# Reading an Antibody Interface on a Biotin Carrier Protein

A lysine flanked by two methionines marks this binding site. The target is the biotin carboxyl carrier protein subunit of bacterial acetyl-CoA carboxylase, which carries its biotin on that lysine.

Target sequence: MPEEIKAHITGVVFEIAATPGARVAAGDPVIVLESMKMEIPVEAPRDGAVKEILVREGQTVQEGDVVALLE

Starting antibody Fv: VH: QVQLVQSGAEVKKPGSSVKVSCKASGGSLSRSDIIWVRQAPGQGLEWMGRIMPLLDMTNYAQKFQGRVTITADKSTTTAYMELSSLRSEDTAVYYCARVVFRNGASTIEDWGQGTLVTVSS VL: DIQMTQSPSTLSASVGDRVTITCRASQSVRDRLAWYQQKPGKAPKLLIYKASILQSGVPSRFSGSGSGTEFTLTISSLQPDDFATYYCQQYRRMTFTFGQGTKLEIK

Predicted complex (target, then binder):
Amino acid sequence: MPEEIKAHITGVVFEIAATPGARVAAGDPVIVLESMKMEIPVEAPRDGAVKEILVREGQTVQEGDVVALLE
Amino acid sequence: QVQLVQSGAEVKKPGSSVKVSCKASGGSLSRSDIIWVRQAPGQGLEWMGRIMPLLDMTNYAQKFQGRVTITADKSTTTAYMELSSLRSEDTAVYYCARVVFRNGASTIEDWGQGTLVTVSS
Amino acid sequence: DIQMTQSPSTLSASVGDRVTITCRASQSVRDRLAWYQQKPGKAPKLLIYKASILQSGVPSRFSGSGSGTEFTLTISSLQPDDFATYYCQQYRRMTFTFGQGTKLEIK
């Protein structure tokens, strides 16, 4: 059952750091947000594979938005 | 504009730990990423890890995962790097540095003066 | 982690020469690539960011090019002040890995 990865802060998607099918470890950035003049990672909550990326570079997200799915 | 002042040189025995401090003056840590970079004698720059003090988030280079701990104390505007299980190849100058996100790039703008850590054989 | 490999390790050149240093990444870093100059006993100085954008105050004889996995730093006419070690550094995915450095020696 895929786990939802959510933005923990409002910001603009600066970088998609992992693509669908990529293996990630807990703590690896999946999406990088620009907020407060900083790069802020949205991290994988556990080891796994990225199932889907739900956002695009330049897209604004709100805190709590689902940005990716982890298998 | 921001000045990073590090703790003094240390001599350590193999198997011990070292904790280097990095105090920011003329600014705050709350909107700065602090990274730690080392340079062994005659060698290149080697990134060790990063802390975002505002969010208390850390990320470590894979080589140092499990041996390095980076922390920050926002009340004293000081970051710390602790390296455990020291070996002779850990002899290096250890730098803290401030990373700023500007114009779509993360650039290293301010460097501490460096802290020499010597691990005796 | 993304590995960065520079070549050459050491480069000897004369004042006025055009020199080129190359940097290769183990996986794409897109344009998230910076170049630094370090002189003995000093902190590194930023020259280029986003692979090709010249930092303010850096002489126009410095230029950068490339994207993805292969990058170059070029000094069009070497000056005595350019004796230093040069590093590429990637900043993709919240990591900051450096190449091993290129020592530029003036003949």

All structures and outcomes here are computed by a model, and none is measured experimentally. Binder residues are labelled HC (heavy chain) or LC (light chain) and numbered sequentially along each chain; unlabelled residues belong to the target.

The lysine is K37, in a loop beside a strand running from M38 to P41. Each trial is compared with the parent sequence, the best design so far.

## Trial 1: HC R31L and HC M52L

Problem: What do leucines do in CDR-H1 and CDR-H2?

Solution: The pair is predicted to be helpful. HC R31 only grazes M38, and its replacement has no lasting contact. HC M52 rests on I40 and P41, while leucine keeps just I40, and LC R93 loses its packing against A17. These contacts do not explain the gain. Both substitutions enter the parent sequence.

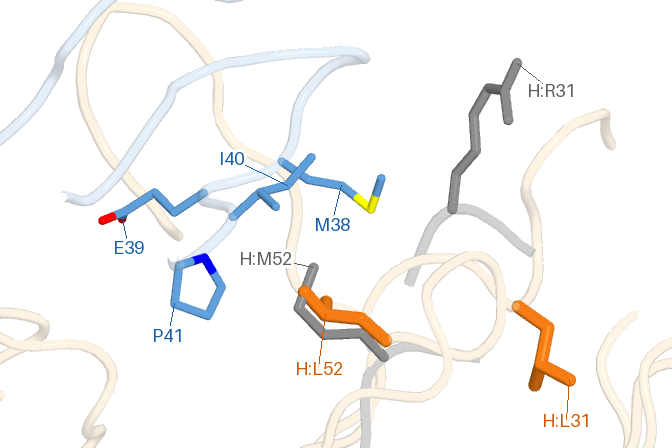
HC M52L and HC R31L with target M38, E39, I40 and P41, showing old side chains in gray, new ones in orange and target residues in blue. Throughout, dashed lines are the polar contacts of just the one model drawn; the text counts only contacts that most of the models share.

## Trial 2: LC M94A and LC T95P

Problem: How does CDR-L3 take an alanine and a proline?

Solution: The calculation disfavors them. LC M94 covers P29, V32, E39 and P41, a largely nonpolar patch that alanine no longer reaches. HC M57 also leaves E43. Neither residue at LC 95 holds a contact, so lost packing is the likely cause, though proline may also alter the loop.

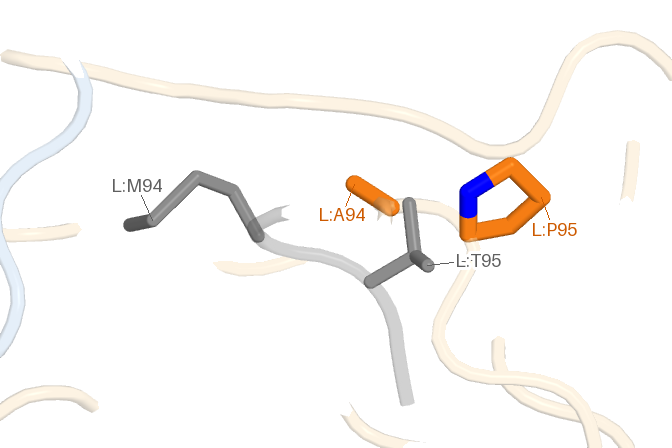
LC M94A and LC T95P, with the old binder laid onto the new pose and no target residue close enough to draw.

## Trial 3: HC L52Y and HC S106A

Problem: Can CDR-H2 take a tyrosine and CDR-H3 an alanine?

Solution: This is predicted to be very harmful, and the model cannot place the antibody reliably. In the parent sequence, HC L52 lies against I40 and HC S106 hydrogen bonds to E39. Tyrosine may crowd the strand, while alanine lacks the hydroxyl for that bond.

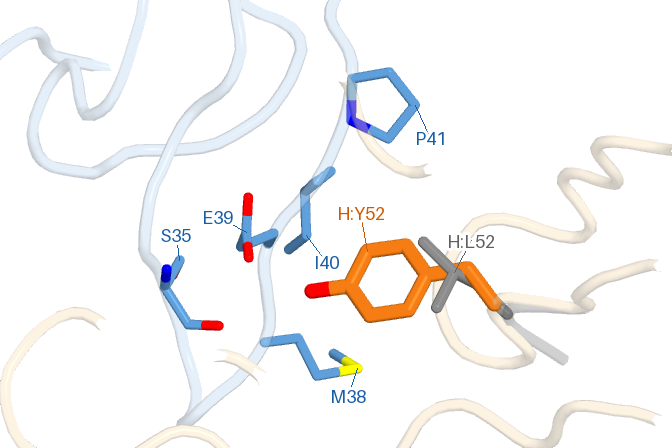
HC L52Y laid onto the earlier pose, with target S35 and M38 through P41.

## Trial 4: HC R50K and HC S106N

Problem: Are similar polar residues interchangeable in CDR-H2 and CDR-H3?

Solution: These two are strongly disfavored by the calculation, leaving the binding mode uncertain. HC R50 hydrogen bonds to the backbone of E39, which HC S106 also engages. Lysine and asparagine can donate hydrogen bonds, but their different reach may not fit.

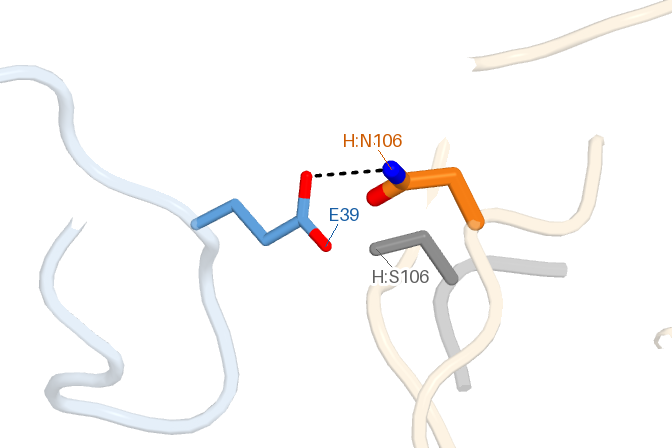
HC S106N beside target E39.

## Trial 5: HC F101Q and LC R32T

Problem: What follows from polar, uncharged residues in CDR-H3 and CDR-L1?

Solution: Predicted binding suffers greatly, and no dependable complex emerges. HC F101 nestles among F14, E34, K37, M38 and E39, with a backbone-to-backbone hydrogen bond to K37. LC R32 leans on F14 and forms a salt bridge with E15. Glutamine gives up the ring and threonine the charge, so either could be responsible.

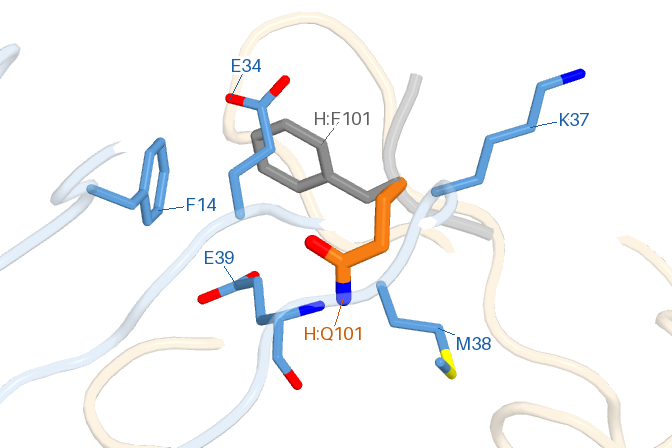
HC F101Q laid onto the earlier pose, with target F14, E34, K37, M38 and E39.

## Trial 6: HC L55I and HC F101Y

Problem: Do close chemical relatives work in CDR-H2 and CDR-H3?

Solution: They are predicted to be very harmful, with no trustworthy placement. Isoleucine branches nearer the backbone, which may disturb the fit of HC L55 against I40. Tyrosine keeps the ring at HC 101 but adds a hydroxyl that the site may not accommodate.

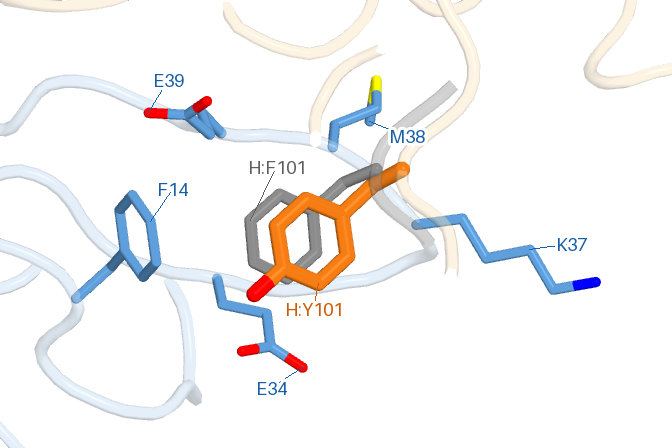
HC F101Y laid onto the earlier pose, with target F14, E34, K37, M38 and E39.

## Trial 7: HC L55N and HC G104W

Problem: What about asparagine in CDR-H2 and tryptophan in CDR-H3?

Solution: The calculation strongly disfavors the pair and settles on no clear arrangement. Asparagine puts a polar amide where HC L55 meets the greasy I40. HC G104 just brushes F14, and tryptophan may need more room than glycine leaves.

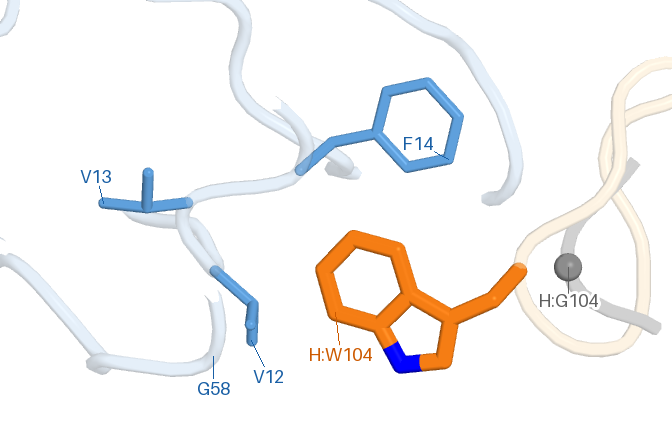
HC G104W with target V12, V13, F14 and G58.

## Trial 8: HC L52T and LC M94R

Problem: Can threonine go into CDR-H2 and arginine into CDR-L3?

Solution: Together they are predicted to do great harm, and the docking becomes unreliable. Threonine offers I40 less nonpolar surface than HC L52 does. Arginine at LC 94 could in principle pair with E39, but probably suits P29, V32 and P41 poorly.

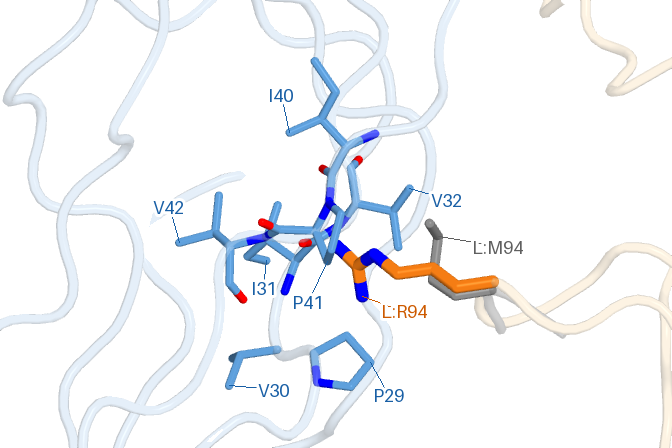
LC M94R laid onto the earlier pose, with target P29 through V32 and I40 through V42.

## Trial 9: LC Y91Q and LC M94L

Problem: How do glutamine and leucine fare in CDR-L3?

Solution: They are strongly favored by the calculation. LC L94 covers P29, V32, E39 and P41 as methionine does, perhaps benefiting from a less flexible side chain. LC 91 only skims E39 before and after. Meanwhile, LC R32 switches its salt bridge from E15 to E39. Neither substitution can claim the gain alone, and both join the parent sequence.

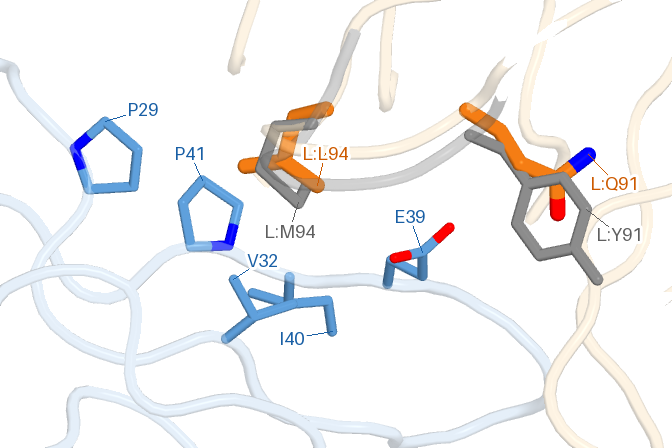
LC M94L and LC Y91Q with target P29, V32, E39, I40 and P41.

## Trial 10: HC M57L and LC R93E

Problem: What do leucine in CDR-H2 and a charge reversal in CDR-L3 bring?

Solution: The predicted effect is harmful. HC M57 spans P41 and E43, but leucine retains only P41. LC E93 sits more firmly on A17 than arginine does and adds a backbone hydrogen bond to E15. HC L52, HC L54 and HC L55 also gain contacts with M38, M36 and H8, respectively. The lost reach, or a new negative charge near E15, may outweigh these additions.

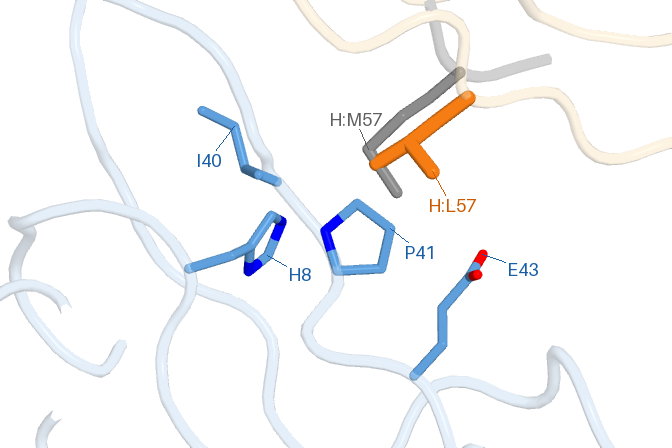
HC M57L with target H8, I40, P41 and E43.

## Trial 11: HC V100P and LC Q91Y

Problem: What if CDR-H3 gains a proline and CDR-L3 regains its tyrosine?

Solution: This is strongly disfavored by the calculation, which finds no convincing complex. HC V100 rests against K37, and proline may distort the backbone next to HC F101. Tyrosine replaces a glutamine that hardly meets E39, and its share of the loss is unknown.

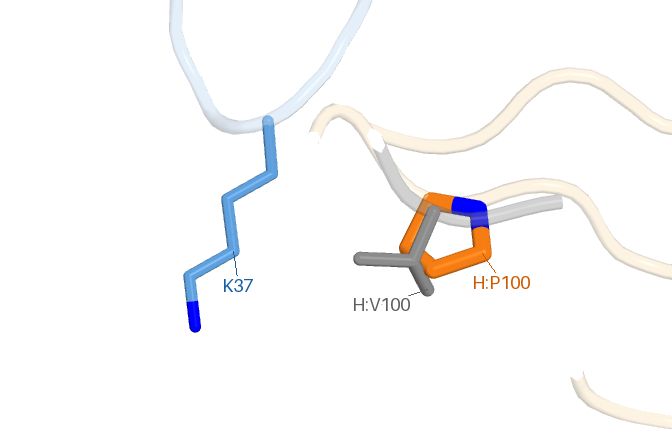
HC V100P laid onto the earlier pose, with target K37.

## Trial 12: HC R50G and LC R30A

Problem: Can small residues replace arginines in CDR-H2 and CDR-L1?

Solution: The swap is predicted to be very harmful, leaving the antibody's position in doubt. Alanine cannot reproduce the salt bridge from LC R30 to E57. HC R50 now only grazes E39, but glycine could loosen the surrounding structure.

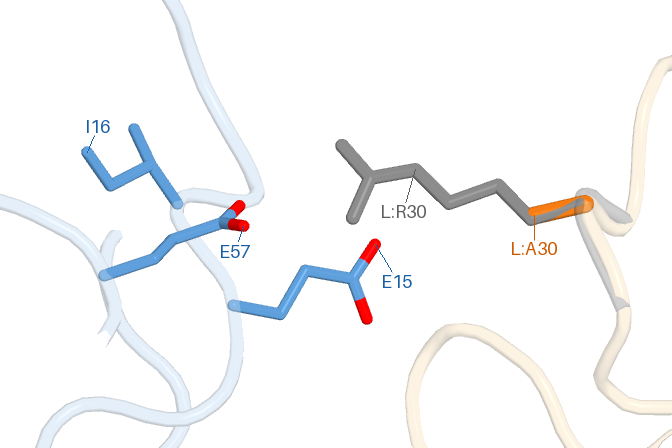
LC R30A laid onto the earlier pose, with target E15, I16 and E57.

## Trial 13: HC L54I and LC R32K

Problem: How do isoleucine in CDR-H2 and lysine in CDR-L1 compare?

Solution: The calculation strongly disfavors them. HC L54 has no persistent contact, and isoleucine just brushes M36. LC K32 still lies against F14 but loses the salt bridge to E39. This suggests that arginine's reach and broad charged tip matter beyond charge alone.

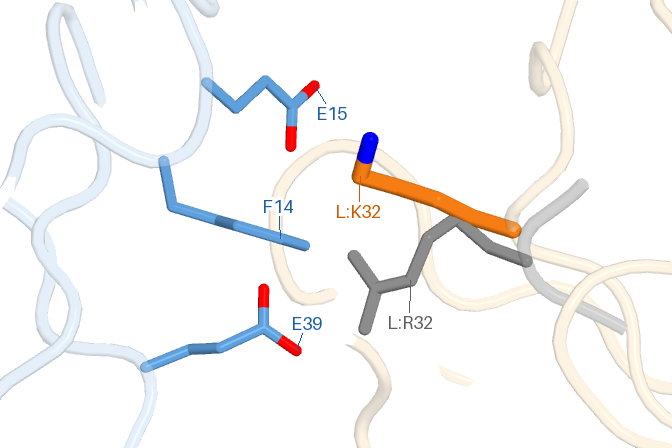
LC R32K with target F14, E15 and E39.

## Trial 14: LC R30K and LC R32D

Problem: Can CDR-L1 carry lysine and aspartate?

Solution: A large loss in binding is predicted, with no reliable geometry. Lysine keeps the charge with which LC R30 engages E57. Aspartate at LC 32, however, is short for reaching F14 and would be expected to repel E15 and E39.

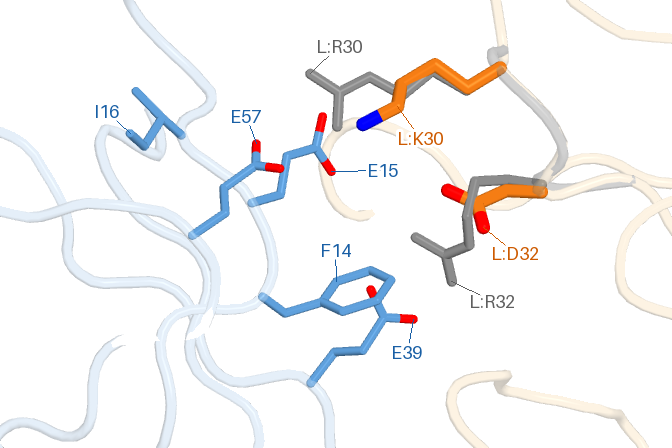
LC R32D and LC R30K laid onto the earlier pose, with target F14, E15, I16, E39 and E57.

## Trial 15: HC R50M and LC R30W

Problem: What do large hydrophobic residues do in CDR-H2 and CDR-L1?

Solution: They are predicted to be very harmful, and the complex is poorly defined. Tryptophan cannot form the salt bridge to E57, and methionine removes a positive charge near E39. Both plausibly weaken the match to this acidic surface.

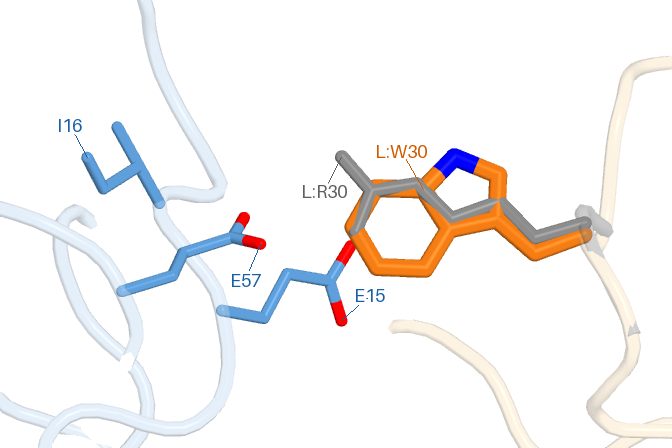
LC R30W laid onto the earlier pose, with target E15, I16 and E57.

## Trial 16: HC L31I and LC R32W

Problem: What comes of isoleucine in CDR-H1 and tryptophan in CDR-L1?

Solution: The pair is strongly disfavored by the calculation and cannot be docked with confidence. HC L31 has no regular partner, so suspicion falls on LC 32. Tryptophan might stack on F14, but it cannot offer E39 a positive charge.

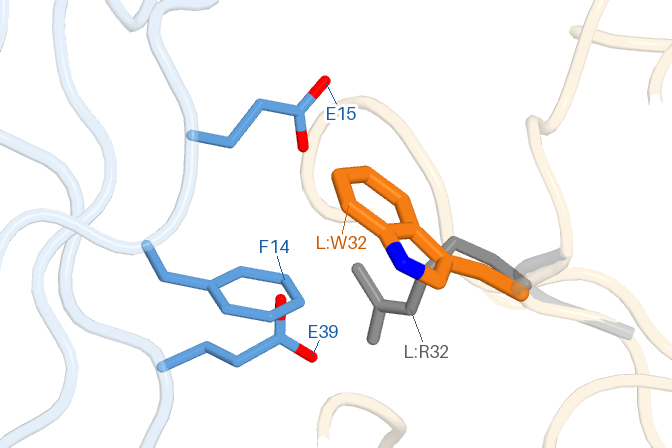
LC R32W laid onto the earlier pose, with target F14, E15 and E39.

## What this target wants

The best design comes from trial 9 and carries HC R31L, HC M52L, LC Y91Q and LC M94L. It is predicted to bind far better than the start, with moderate confidence in the modelled interface.

Final sequence: VH: QVQLVQSGAEVKKPGSSVKVSCKASGGSLSLSDIIWVRQAPGQGLEWMGRILPLLDMTNYAQKFQGRVTITADKSTTTAYMELSSLRSEDTAVYYCARVVFRNGASTIEDWGQGTLVTVSS VL: DIQMTQSPSTLSASVGDRVTITCRASQSVRDRLAWYQQKPGKAPKLLIYKASILQSGVPSRFSGSGSGTEFTLTISSLQPDDFATYYCQQQRRLTFTFGQGTKLEIK

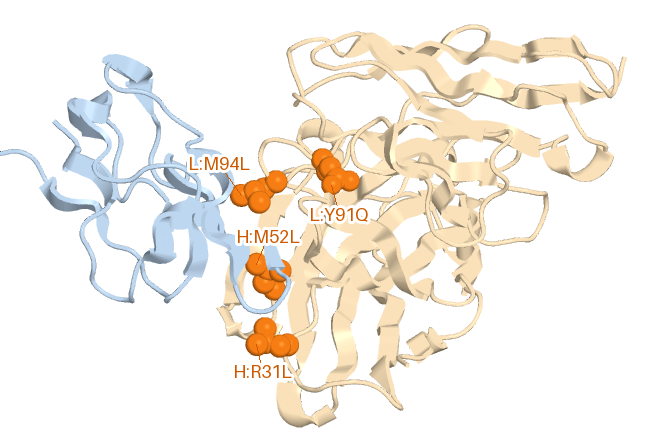
The whole final complex, with the target pale blue, the binder pale orange and side chains that differ from the start as orange spheres.

The predictions favor a nonpolar center. HC F101 fits between F14 and the K37 loop, with HC V100 against K37. HC L55 meets I40, HC M57 spans P41 and E43, and LC L94 covers P29, V32, E39 and P41.

Around that center, they favor partners for the target's glutamates: LC R30 for E57, LC R92 for E15, and both LC R32 and the hydroxyl of HC S106 for E39. Positive charge may not suit every spot, since HC R102 sits close to the like-charged K37.

Because the substitutions come in pairs, individual preferences remain inferences. The calculations argue against replacing LC R30, LC R32, HC R50, HC S106 or HC F101, even with close relatives. They also disfavor alanine or arginine at LC 94, tryptophan at HC 104 and proline at HC 100.